# Nanobody substitutions against a phage homing endonuclease

Target, a homing endonuclease from an unclassified Caudoviricetes phage (possibly a single domain): MVNYILYEHVNKINGKKYIGITNDKTIRWRNNGIAYNPYGKYESKFWYAIQKYGWDNFEHNILLDNLTFEEACEREKKRFQSMI

Starting binder, a 119-residue nanobody, numbered sequentially: EVQLLESGGGLVQPGGSLRLSCAASGRTSDIGIMAWFRQAPGKERELVSEIFANGFINYADSVKGRFTISRDNSKNTLYLQMNSLKPEDTAVYYCNAALNIGRPFIAYWGQGTLVTVSS

Predicted complex (target, then binder):
Amino acid sequence: MVNYILYEHVNKINGKKYIGITNDKTIRWRNNGIAYNPYGKYESKFWYAIQKYGWDNFEHNILLDNLTFEEACEREKKRFQSMI
Amino acid sequence: EVQLLESGGGLVQPGGSLRLSCAASGRTSDIGIMAWFRQAPGKERELVSEIFANGFINYADSVKGRFTISRDNSKNTLYLQMNSLKPEDTAVYYCNAALNIGRPFIAYWGQGTLVTVSS
Repeated sequence: MVNYILYEHVNKINGKKYIGITNDKTIRWRNNGIAYNPYGKYESKFWYAIQKYGWDNFEHNILLDNLTFEEACEREKKRFQSMI
Repeated sequence: EVQLLESGGGLVQPGGSLRLSCAASGRTSDIGIMAWFRQAPGKERELVSEIFANGFINYADSVKGRFTISRDNSKNTLYLQMNSLKPEDTAVYYCNAALNIGRPFIAYWGQGTLVTVSS
């Protein structure tokens, strides 16, 4: 099944990036990023950044699409490694 | 994998009530969000209500005060109690579940159940 994407959110103000994968961009990105809210389960720098800078002050980009789950996981790992 | 099966749709008069159910099966322990969406003819699918694993609940403004979302964890079942139904509530209602633990973010959809409110 090839329904995964690799995507990013790039903060227009400071250039910082969030990298993720999902099988459903519409649900993941809905309502100004409400699905990123941890609701107290853990601290989330990205959720804090959404609240501080505003969802519309990020660029929301699809980097790769039509990935299998395994391909998406592999590409996400490579992106995290290149960011460290 | 998570599988979702909706039930409880039907034909009802304005002012009436219906209760929708969504039975979840498979890998249900990792579900972090369950939600109801609806799609009326010619319109985009819209969020109706959602419930997070920690109990937080959100409603669309158009249904607030009339609809109540709930979840029975022992049965892995999501409910939507719909009261004071209006013709504009006519739509196919879809159950949605998202895995919110770890990465990636994975969403699953049911087949939908039709609600018709006669005018």

The site on the target included strand residues Tyr4, Ile19, Ile21 and Thr22, helical residues Ile27, Arg28, Ile34, Ala35, Phe69 and Glu76, and loop residues Asn23, Asp24, Arg30, Tyr39 and Lys41. In the starting complex, the binder's CDR3 ran beside target Ile21 to Asp24, CDR2 faced Tyr39 and Arg30, and framework residues Phe37 and Trp109 rested on Ile27.

All structures and binding outcomes here came from prediction rather than experiment. Each design was built on and compared with the baseline, meaning the best sequence up to that point. Substituted residues always belong to the binder.

## Design 1: Phe56 to Tyr, Phe105 to Trp

Phe56 in CDR2 lay against target Tyr39. Phe105 in CDR3 packed against target Ile27, Arg28 and Ala35, while its backbone hydrogen-bonded to Ile21 and Thr22. Enlarging both rings was predicted to weaken binding, and the baseline stayed. No reliable complex emerged. Tryptophan may have fitted poorly, but its effect could not be separated from the tyrosine's.

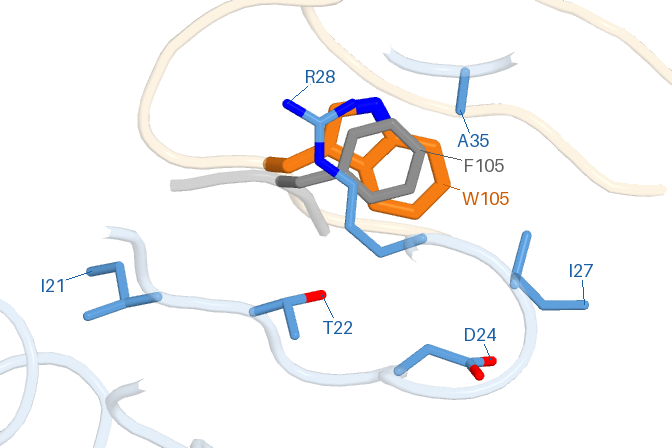
Phe105 to Trp near target Ile27, Arg28 and Ala35, with the old side chain gray, the new one orange and target residues blue. Here and below, any dashes link polar atoms that lie close in one sampled model; the text counts only contacts that most of the models share.

## Design 2: Ala53 to Asp, Phe56 to Val, Asn58 to Ile

In CDR2, Ala53 grazed target Lys41, Phe56 contacted Tyr39, and Asn58 brushed Ile34. The combination was predicted to be neutral and was not kept. Asp53 formed a salt bridge with Lys41, Val56 still met Tyr39, and Ile58 just reached it. Lost CDR3 contacts with target Tyr18 and Phe69 may have offset the new charge pair.

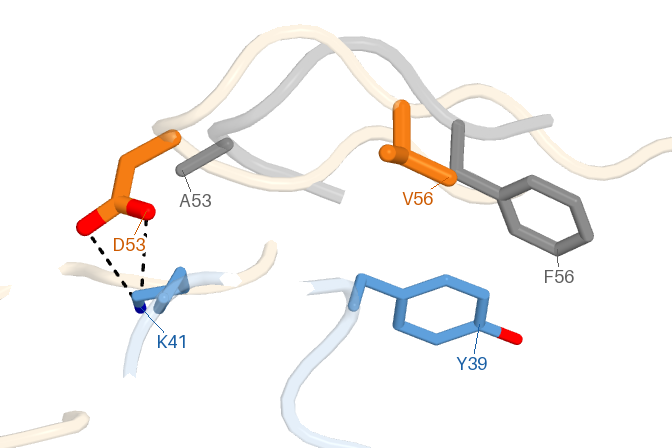
Phe56 to Val and Ala53 to Asp, with target Tyr39 and Lys41.

## Design 3: Phe105 to Ser, Ile106 to Tyr

Phe105 sat among target Ile27, Arg28 and Ala35, and its CDR3 neighbour Ile106 leaned on Asn23. These substitutions were expected to reduce affinity and were dropped. The binder's placement became uncertain, plausibly because a small polar serine could not replace the ring's packing.

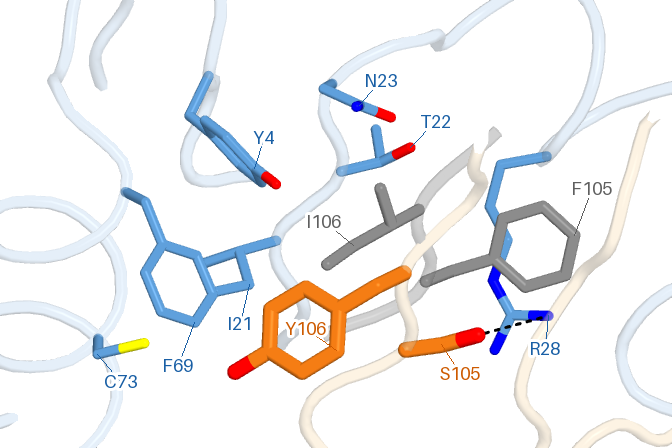
Phe105 to Ser and Ile106 to Tyr, near target Ile21, Asn23 and Arg28.

## Design 4: Phe56 to Ile, Pro104 to Trp

Phe56 touched target Tyr39, and Pro104 in CDR3 covered Ile21 and Phe69. This pair was predicted to be beneficial and became the baseline.

Ile56 stayed on Tyr39. Trp104 kept proline's partners, reached target Cys73 and hydrogen-bonded to Glu76. Binder Arg103 traded a hydrogen bond to target Tyr18 for backbone pairing with Ile21. The indole probably suited this hydrophobic patch with its acidic edge, although it was not tested alone.

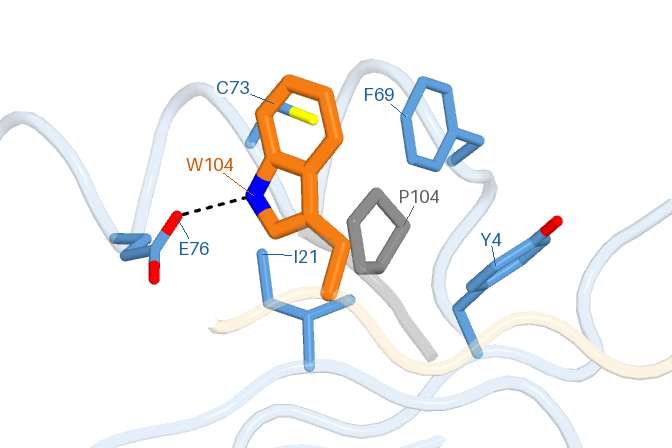
Pro104 to Trp, with target Ile21, Phe69, Cys73 and Glu76.

## Design 5: Phe105 to Thr, Ile106 to Trp, Ala107 to Lys

Beside Phe105 and its contacts around target Arg28, Ile106 now packed against Tyr4 and Phe69. Ala107 touched target Asp24 and made a backbone hydrogen bond to Asn23. The set was predicted to be strongly deleterious and was discarded. No dependable pose was found. Removing the ring while adding bulk next door may have disrupted CDR3's fit along the strand.

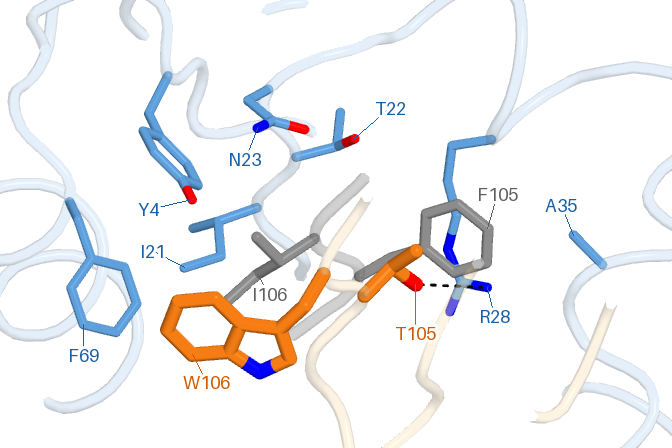
Phe105 to Thr and Ile106 to Trp, near target Tyr4, Arg28 and Phe69.

## Design 6: Asn54 to Arg, Ile56 to Ser

Both CDR2 residues contacted target Tyr39, and Asn54 also hydrogen-bonded to its backbone. Affinity was expected to stay about the same, so the baseline stood. Arg54 only skimmed target Tyr39, Gly40 and Lys41, while Ser56 remained against Tyr39. Neither the hydrogen bond nor a hydrophobic residue at 56 appeared essential.

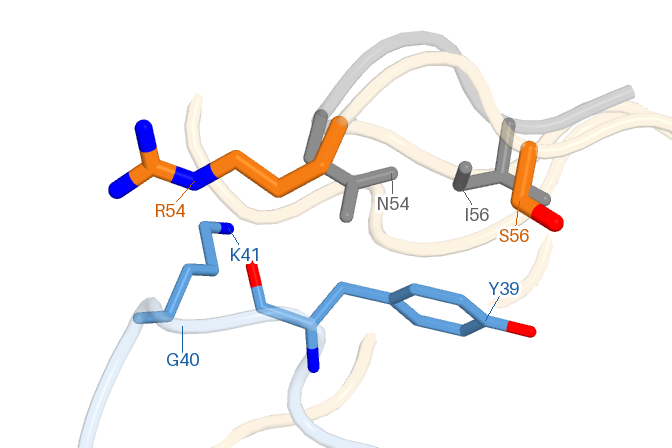
Asn54 to Arg and Ile56 to Ser, with target Tyr39, Gly40 and Lys41.

## Design 7: Ser29 to Phe, Ile56 to Phe, Ala98 to Asp

Ser29 in CDR1 and Ala98 in CDR3 had no consistent partners, whereas Ile56 touched target Tyr39. The design was predicted to strengthen binding, and all three substitutions were carried forward.

Asp98 packed against target Ile27 and formed a salt bridge with Arg28. Neither new phenylalanine made lasting contact. The binder shifted, bringing its Phe52 onto target Ile34 and its Asn96 onto Ile27, but losing hydrogen bonds to the backbones of Tyr39 and Ile21. Placing an acid beside the target's arginines was the likeliest source of the gain.

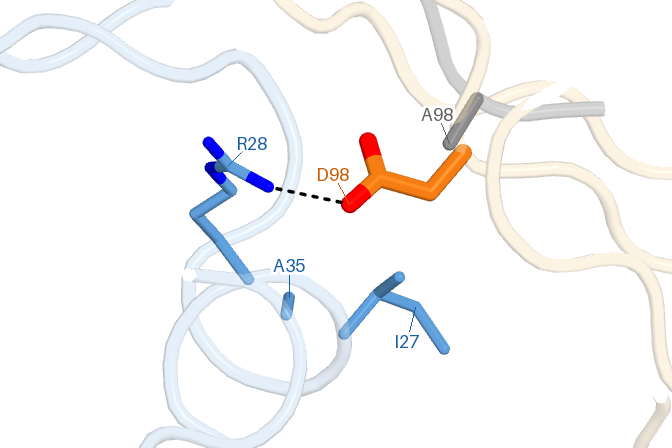
Ala98 to Asp, with target Ile27, Arg28 and Ala35.

## Design 8: Asp98 to Glu, Trp104 to Arg, Ile106 to Ala

Asp98 paired with target Arg28, and Trp104 contacted Ile21, Phe69, Cys73 and Glu76. Ile106 by now only brushed Tyr4, Asn23 and Phe69. The changes were expected to enhance affinity and formed the next baseline.

The longer Glu98 stayed on Ile27 but bridged to target Arg30. Arg104 kept Ile21 and Cys73 and made a salt bridge with Glu76, while Ala106 contributed little contact. The pose moved again, undoing the new contacts of binder Phe52 and Asn96 and restoring those of Asn54 and Phe56 with target Tyr39. Better charge matching or the reseated CDR2 could have been responsible.

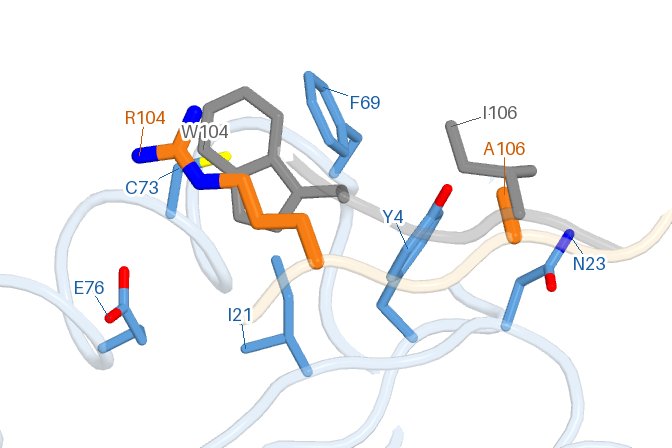
Trp104 to Arg and Ile106 to Ala, with target Tyr4, Ile21, Cys73 and Glu76.

## Design 9: Glu50 to Tyr, Phe52 to Leu

In CDR2, Glu50 formed a salt bridge with target Arg30, and Phe52 rested on Tyr39. Replacing them was predicted to weaken binding greatly, and neither change was kept. Leu52 still met Tyr39, but Tyr50 hardly reached it and the salt bridge disappeared. Binder Ile33, Asn54 and Phe56 also lost contacts, suggesting that the original pair helped seat this side of the interface.

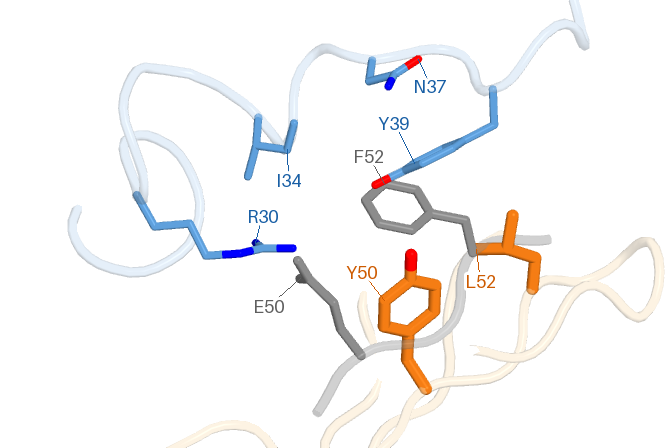
Phe52 to Leu and Glu50 to Tyr, with target Arg30 and Tyr39.

## Design 10: Ile33 to Pro, Ala53 to Ser, Arg103 to Phe

Ile33 in CDR1 contacted target Ala35, and Ala53 grazed Lys41. Arg103 lay along target Tyr18, Ile19 and Phe80, paired with the Ile21 backbone and bridged to Glu76. A large reduction in affinity was expected, and the design was set aside. The complex could not be modelled confidently. Phenylalanine removed a charge partner for Glu76, and proline may have distorted CDR1.

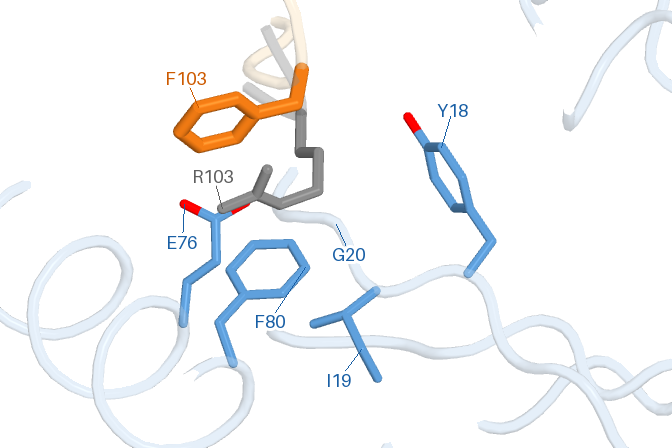
Arg103 to Phe, with target Tyr18, Ile19, Glu76 and Phe80.

## Design 11: Gly102 to Asn, Arg104 to Thr, Phe105 to Val

Gly102 skimmed target Tyr18, and Arg104 bridged to Glu76. Phe105 packed against Thr22, Ile27 and Arg28, with backbone bonds spanning Ile21 to Asn23. This CDR3 variant was predicted to be highly deleterious and went no further. It had no well-defined pose, perhaps because valine was too short to fill the ring's space.

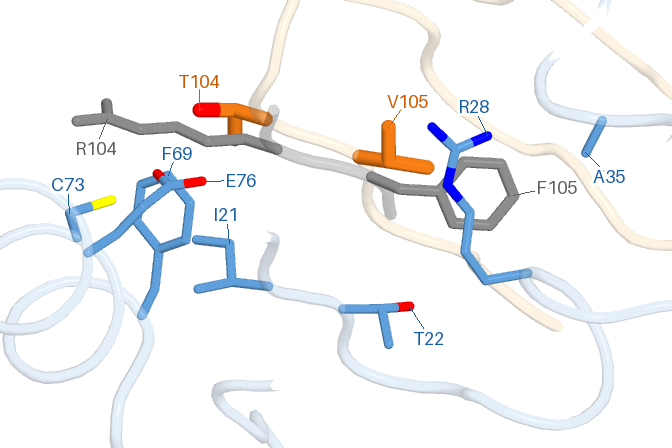
Phe105 to Val and Arg104 to Thr, near target Ile21, Arg28 and Glu76.

## Design 12: Phe52 to Pro, Asn100 to Ser, Gly102 to Pro

Phe52 packed against target Tyr39. In CDR3, Asn100 lightly touched Arg28, Ala35 and Tyr42, and Gly102 brushed Tyr18. Binding was predicted to weaken sharply, leaving the baseline in place. No credible arrangement was obtained. Besides removing an aromatic contact, the prolines may have forced unsuitable backbone shapes.

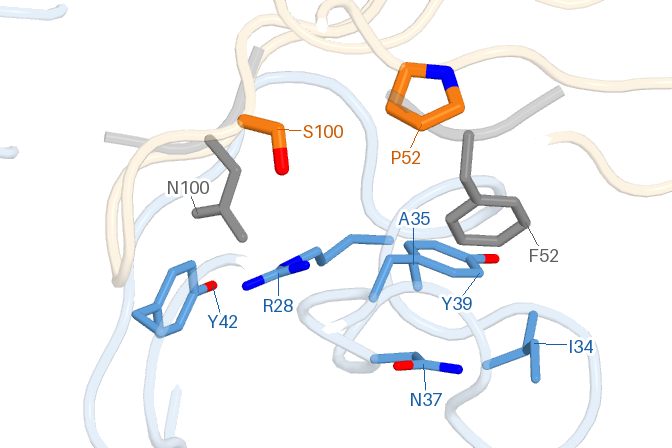
Phe52 to Pro and Asn100 to Ser, near target Arg28, Tyr39 and Tyr42.

## Design 13: Phe52 to Leu, Phe105 to Ile

Phe52 met target Tyr39, and Phe105 met Thr22, Ile27 and Arg28. Making both aliphatic was expected to reduce affinity severely, and the pair was rejected. The binder had no trustworthy placement. Hydrophobicity alone seemed insufficient, with a flat ring probably needed at one or both positions.

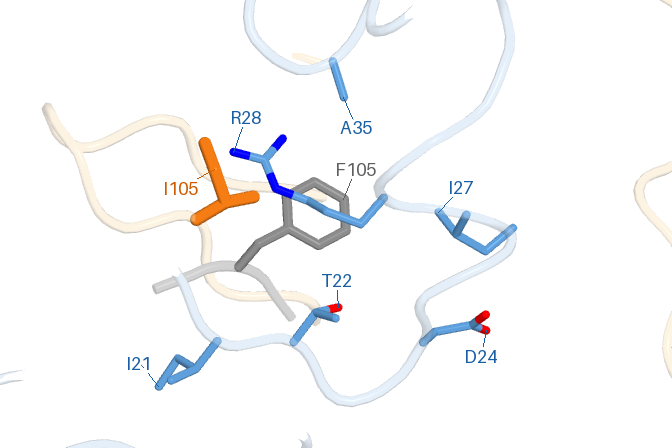
Phe105 to Ile, with target Thr22, Ile27 and Arg28.

## Design 14: Arg104 to Tyr, Phe105 to Asn

Arg104 contacted target Ile21, Cys73 and Glu76, while Phe105 lay between the strand and Ile27. The substitutions were predicted to be deleterious and were not adopted.

Tyr104 hydrogen-bonded to target Tyr4 and packed against it, Ile21 and Phe69. Asn105 kept contacts with Ile21, Thr22 and Arg28 but lost Ile27 and Asn23. Binder Glu98 and Asn100 gained polar contacts with Arg28, yet neither 103 nor 104 now bridged to Glu76. The losses apparently outweighed the additions.

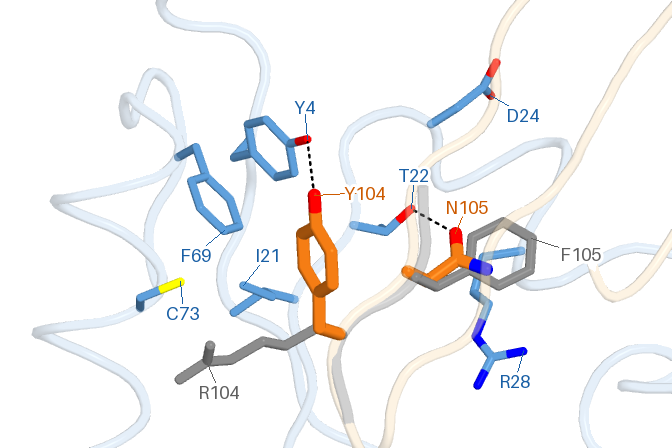
Phe105 to Asn and Arg104 to Tyr, with target Tyr4, Thr22, Arg28 and Phe69.

## Design 15: Arg104 to Ala, Ala106 to Ile

Arg104 packed against target Ile21 and Cys73 and paired with Glu76, while Ala106 just reached Tyr4 and Asn23. This exchange was predicted to strengthen binding and became the baseline.

Ala104 contacted target Ile21 and Phe69, and Ile106 packed against Tyr4, Asn23 and Phe69. Binder Phe105 regained Ala35. Arg103 gave up contacts with Tyr18, Ile19 and Ile21 but lay against Glu76 and kept its salt bridge. A second arginine thus seemed dispensable, and the small residue may have let isoleucine settle onto the aromatic patch.

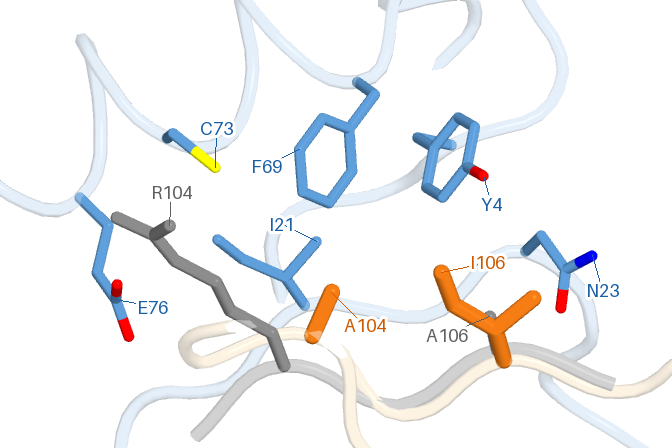
Arg104 to Ala and Ala106 to Ile, with target Tyr4, Ile21, Asn23 and Phe69.

## Design 16: Gly32 to Leu, Phe105 to Leu

Gly32 in CDR1 had no stable partner, whereas Phe105 packed against target Ile27, Arg28 and Ala35. The pair was expected to reduce affinity substantially and was dropped. Leu32 also stayed clear of the target. Leu105 kept backbone bonds to Ile21 and Thr22 but packed only against Arg28, and binder Ala107 lost Ile27. Incomplete filling at 105 was the likelier cause, though replacing glycine could have strained CDR1.

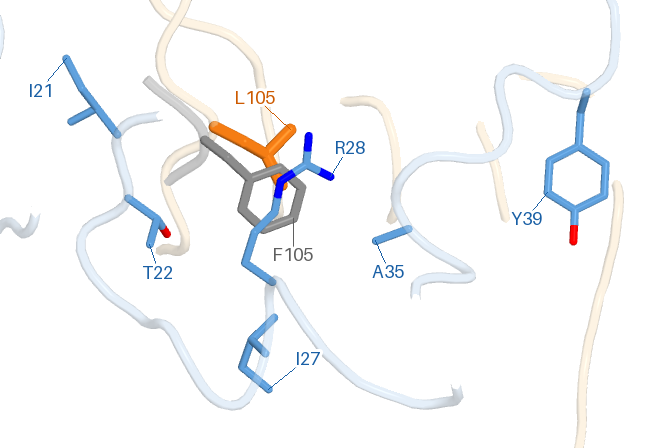
Phe105 to Leu, with target Ile27, Arg28 and Ala35.

## Design 17: Phe52 to Arg, Ile101 to Met, Ala107 to Gly

Phe52 contacted target Tyr39, Ile101 in CDR3 grazed Phe69, and Ala107 sat against Asn23, Asp24 and Ile27. The design was predicted to be strongly deleterious, so the baseline held. Its binding mode was unresolved. Arginine may have been unwelcome near target Arg30, and glycine may have loosened CDR3.

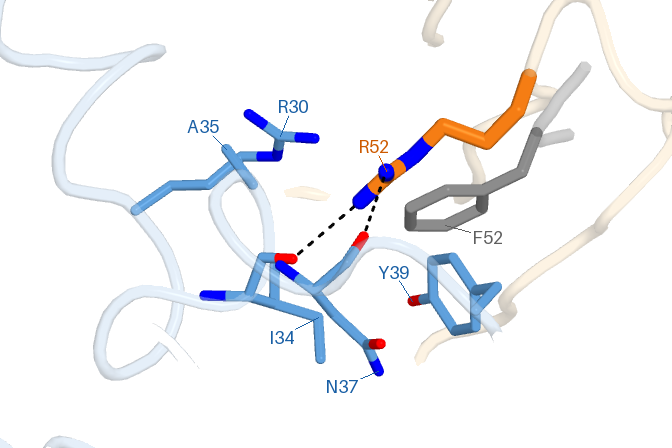
Phe52 to Arg, with target Arg30, Ile34 and Tyr39.

## Design 18: Phe105 to Tyr, Ala107 to Leu

Phe105 and Ala107 both touched target Ile27 and made backbone hydrogen bonds to Asn23. Enlarging them was predicted to weaken binding markedly, and neither change was retained. Leu107 preserved alanine's contacts, but Tyr105 lost Ile27, Ala35 and the Asn23 bond. Binder Glu98 left Ile27 and switched from target Arg30 to Arg28. The added hydroxyl, perhaps with the larger leucine, appeared to displace the ring.

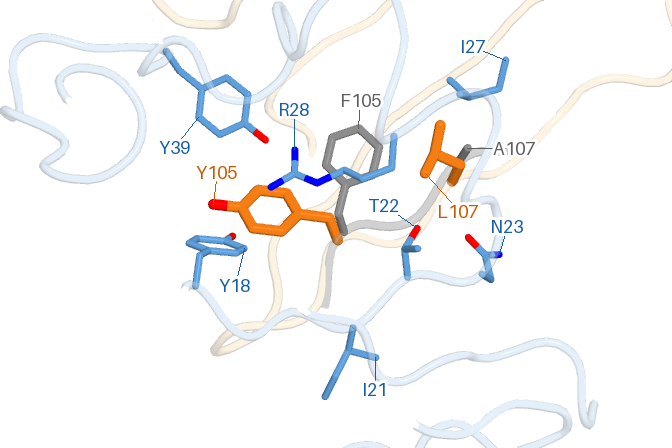
Phe105 to Tyr and Ala107 to Leu, with target Asn23, Ile27 and Arg28.

## What the target wants from a binder

The best sequence was design 15: EVQLLESGGGLVQPGGSLRLSCAASGRTFDIGIMAWFRQAPGKERELVSEIFANGFINYADSVKGRFTISRDNSKNTLYLQMNSLKPEDTAVYYCNAELNIGRAFIAYWGQGTLVTVSS

Its net changes were Ser29 to Phe, Ala98 to Glu and Pro104 to Ala. It had a confidently modelled interface and was predicted to bind far better than the starting nanobody.

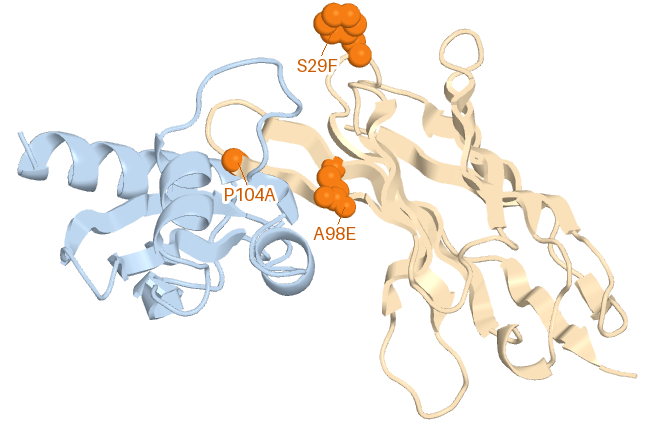
The final complex, with the target pale blue, the binder pale orange and side chains differing from the start as orange spheres.

The predictions favored a CDR3 whose backbone hydrogen-bonded along target Ile21 to Asn23, with binder Phe105 against Ile27, Arg28 and Ala35. Every design replacing that phenylalanine fared worse, whether the substitute was polar, aliphatic or a larger aromatic, although each carried other changes. Position 104 accepted varied side chains, and the best combination was Ala104 with Ile106, covering target Ile21, Tyr4 and Phe69. Binder Ala107, Phe37 and Trp109 completed the packing around target Ile27.

Complementary charges were also favored: acids at binder 50 and 98 facing target Arg30, and Arg103 facing Glu76. In CDR2, Phe52 against target Tyr39 was preferred, while positions 54 and 56 were tolerant. Phe29 had no evident interface role.

The changes to avoid, on these predictions, were replacing Phe105 or Phe52, removing Glu50 or Arg103, and probably introducing prolines at 33 or 102. Since substitutions always came in groups, these individual preferences remain inferences.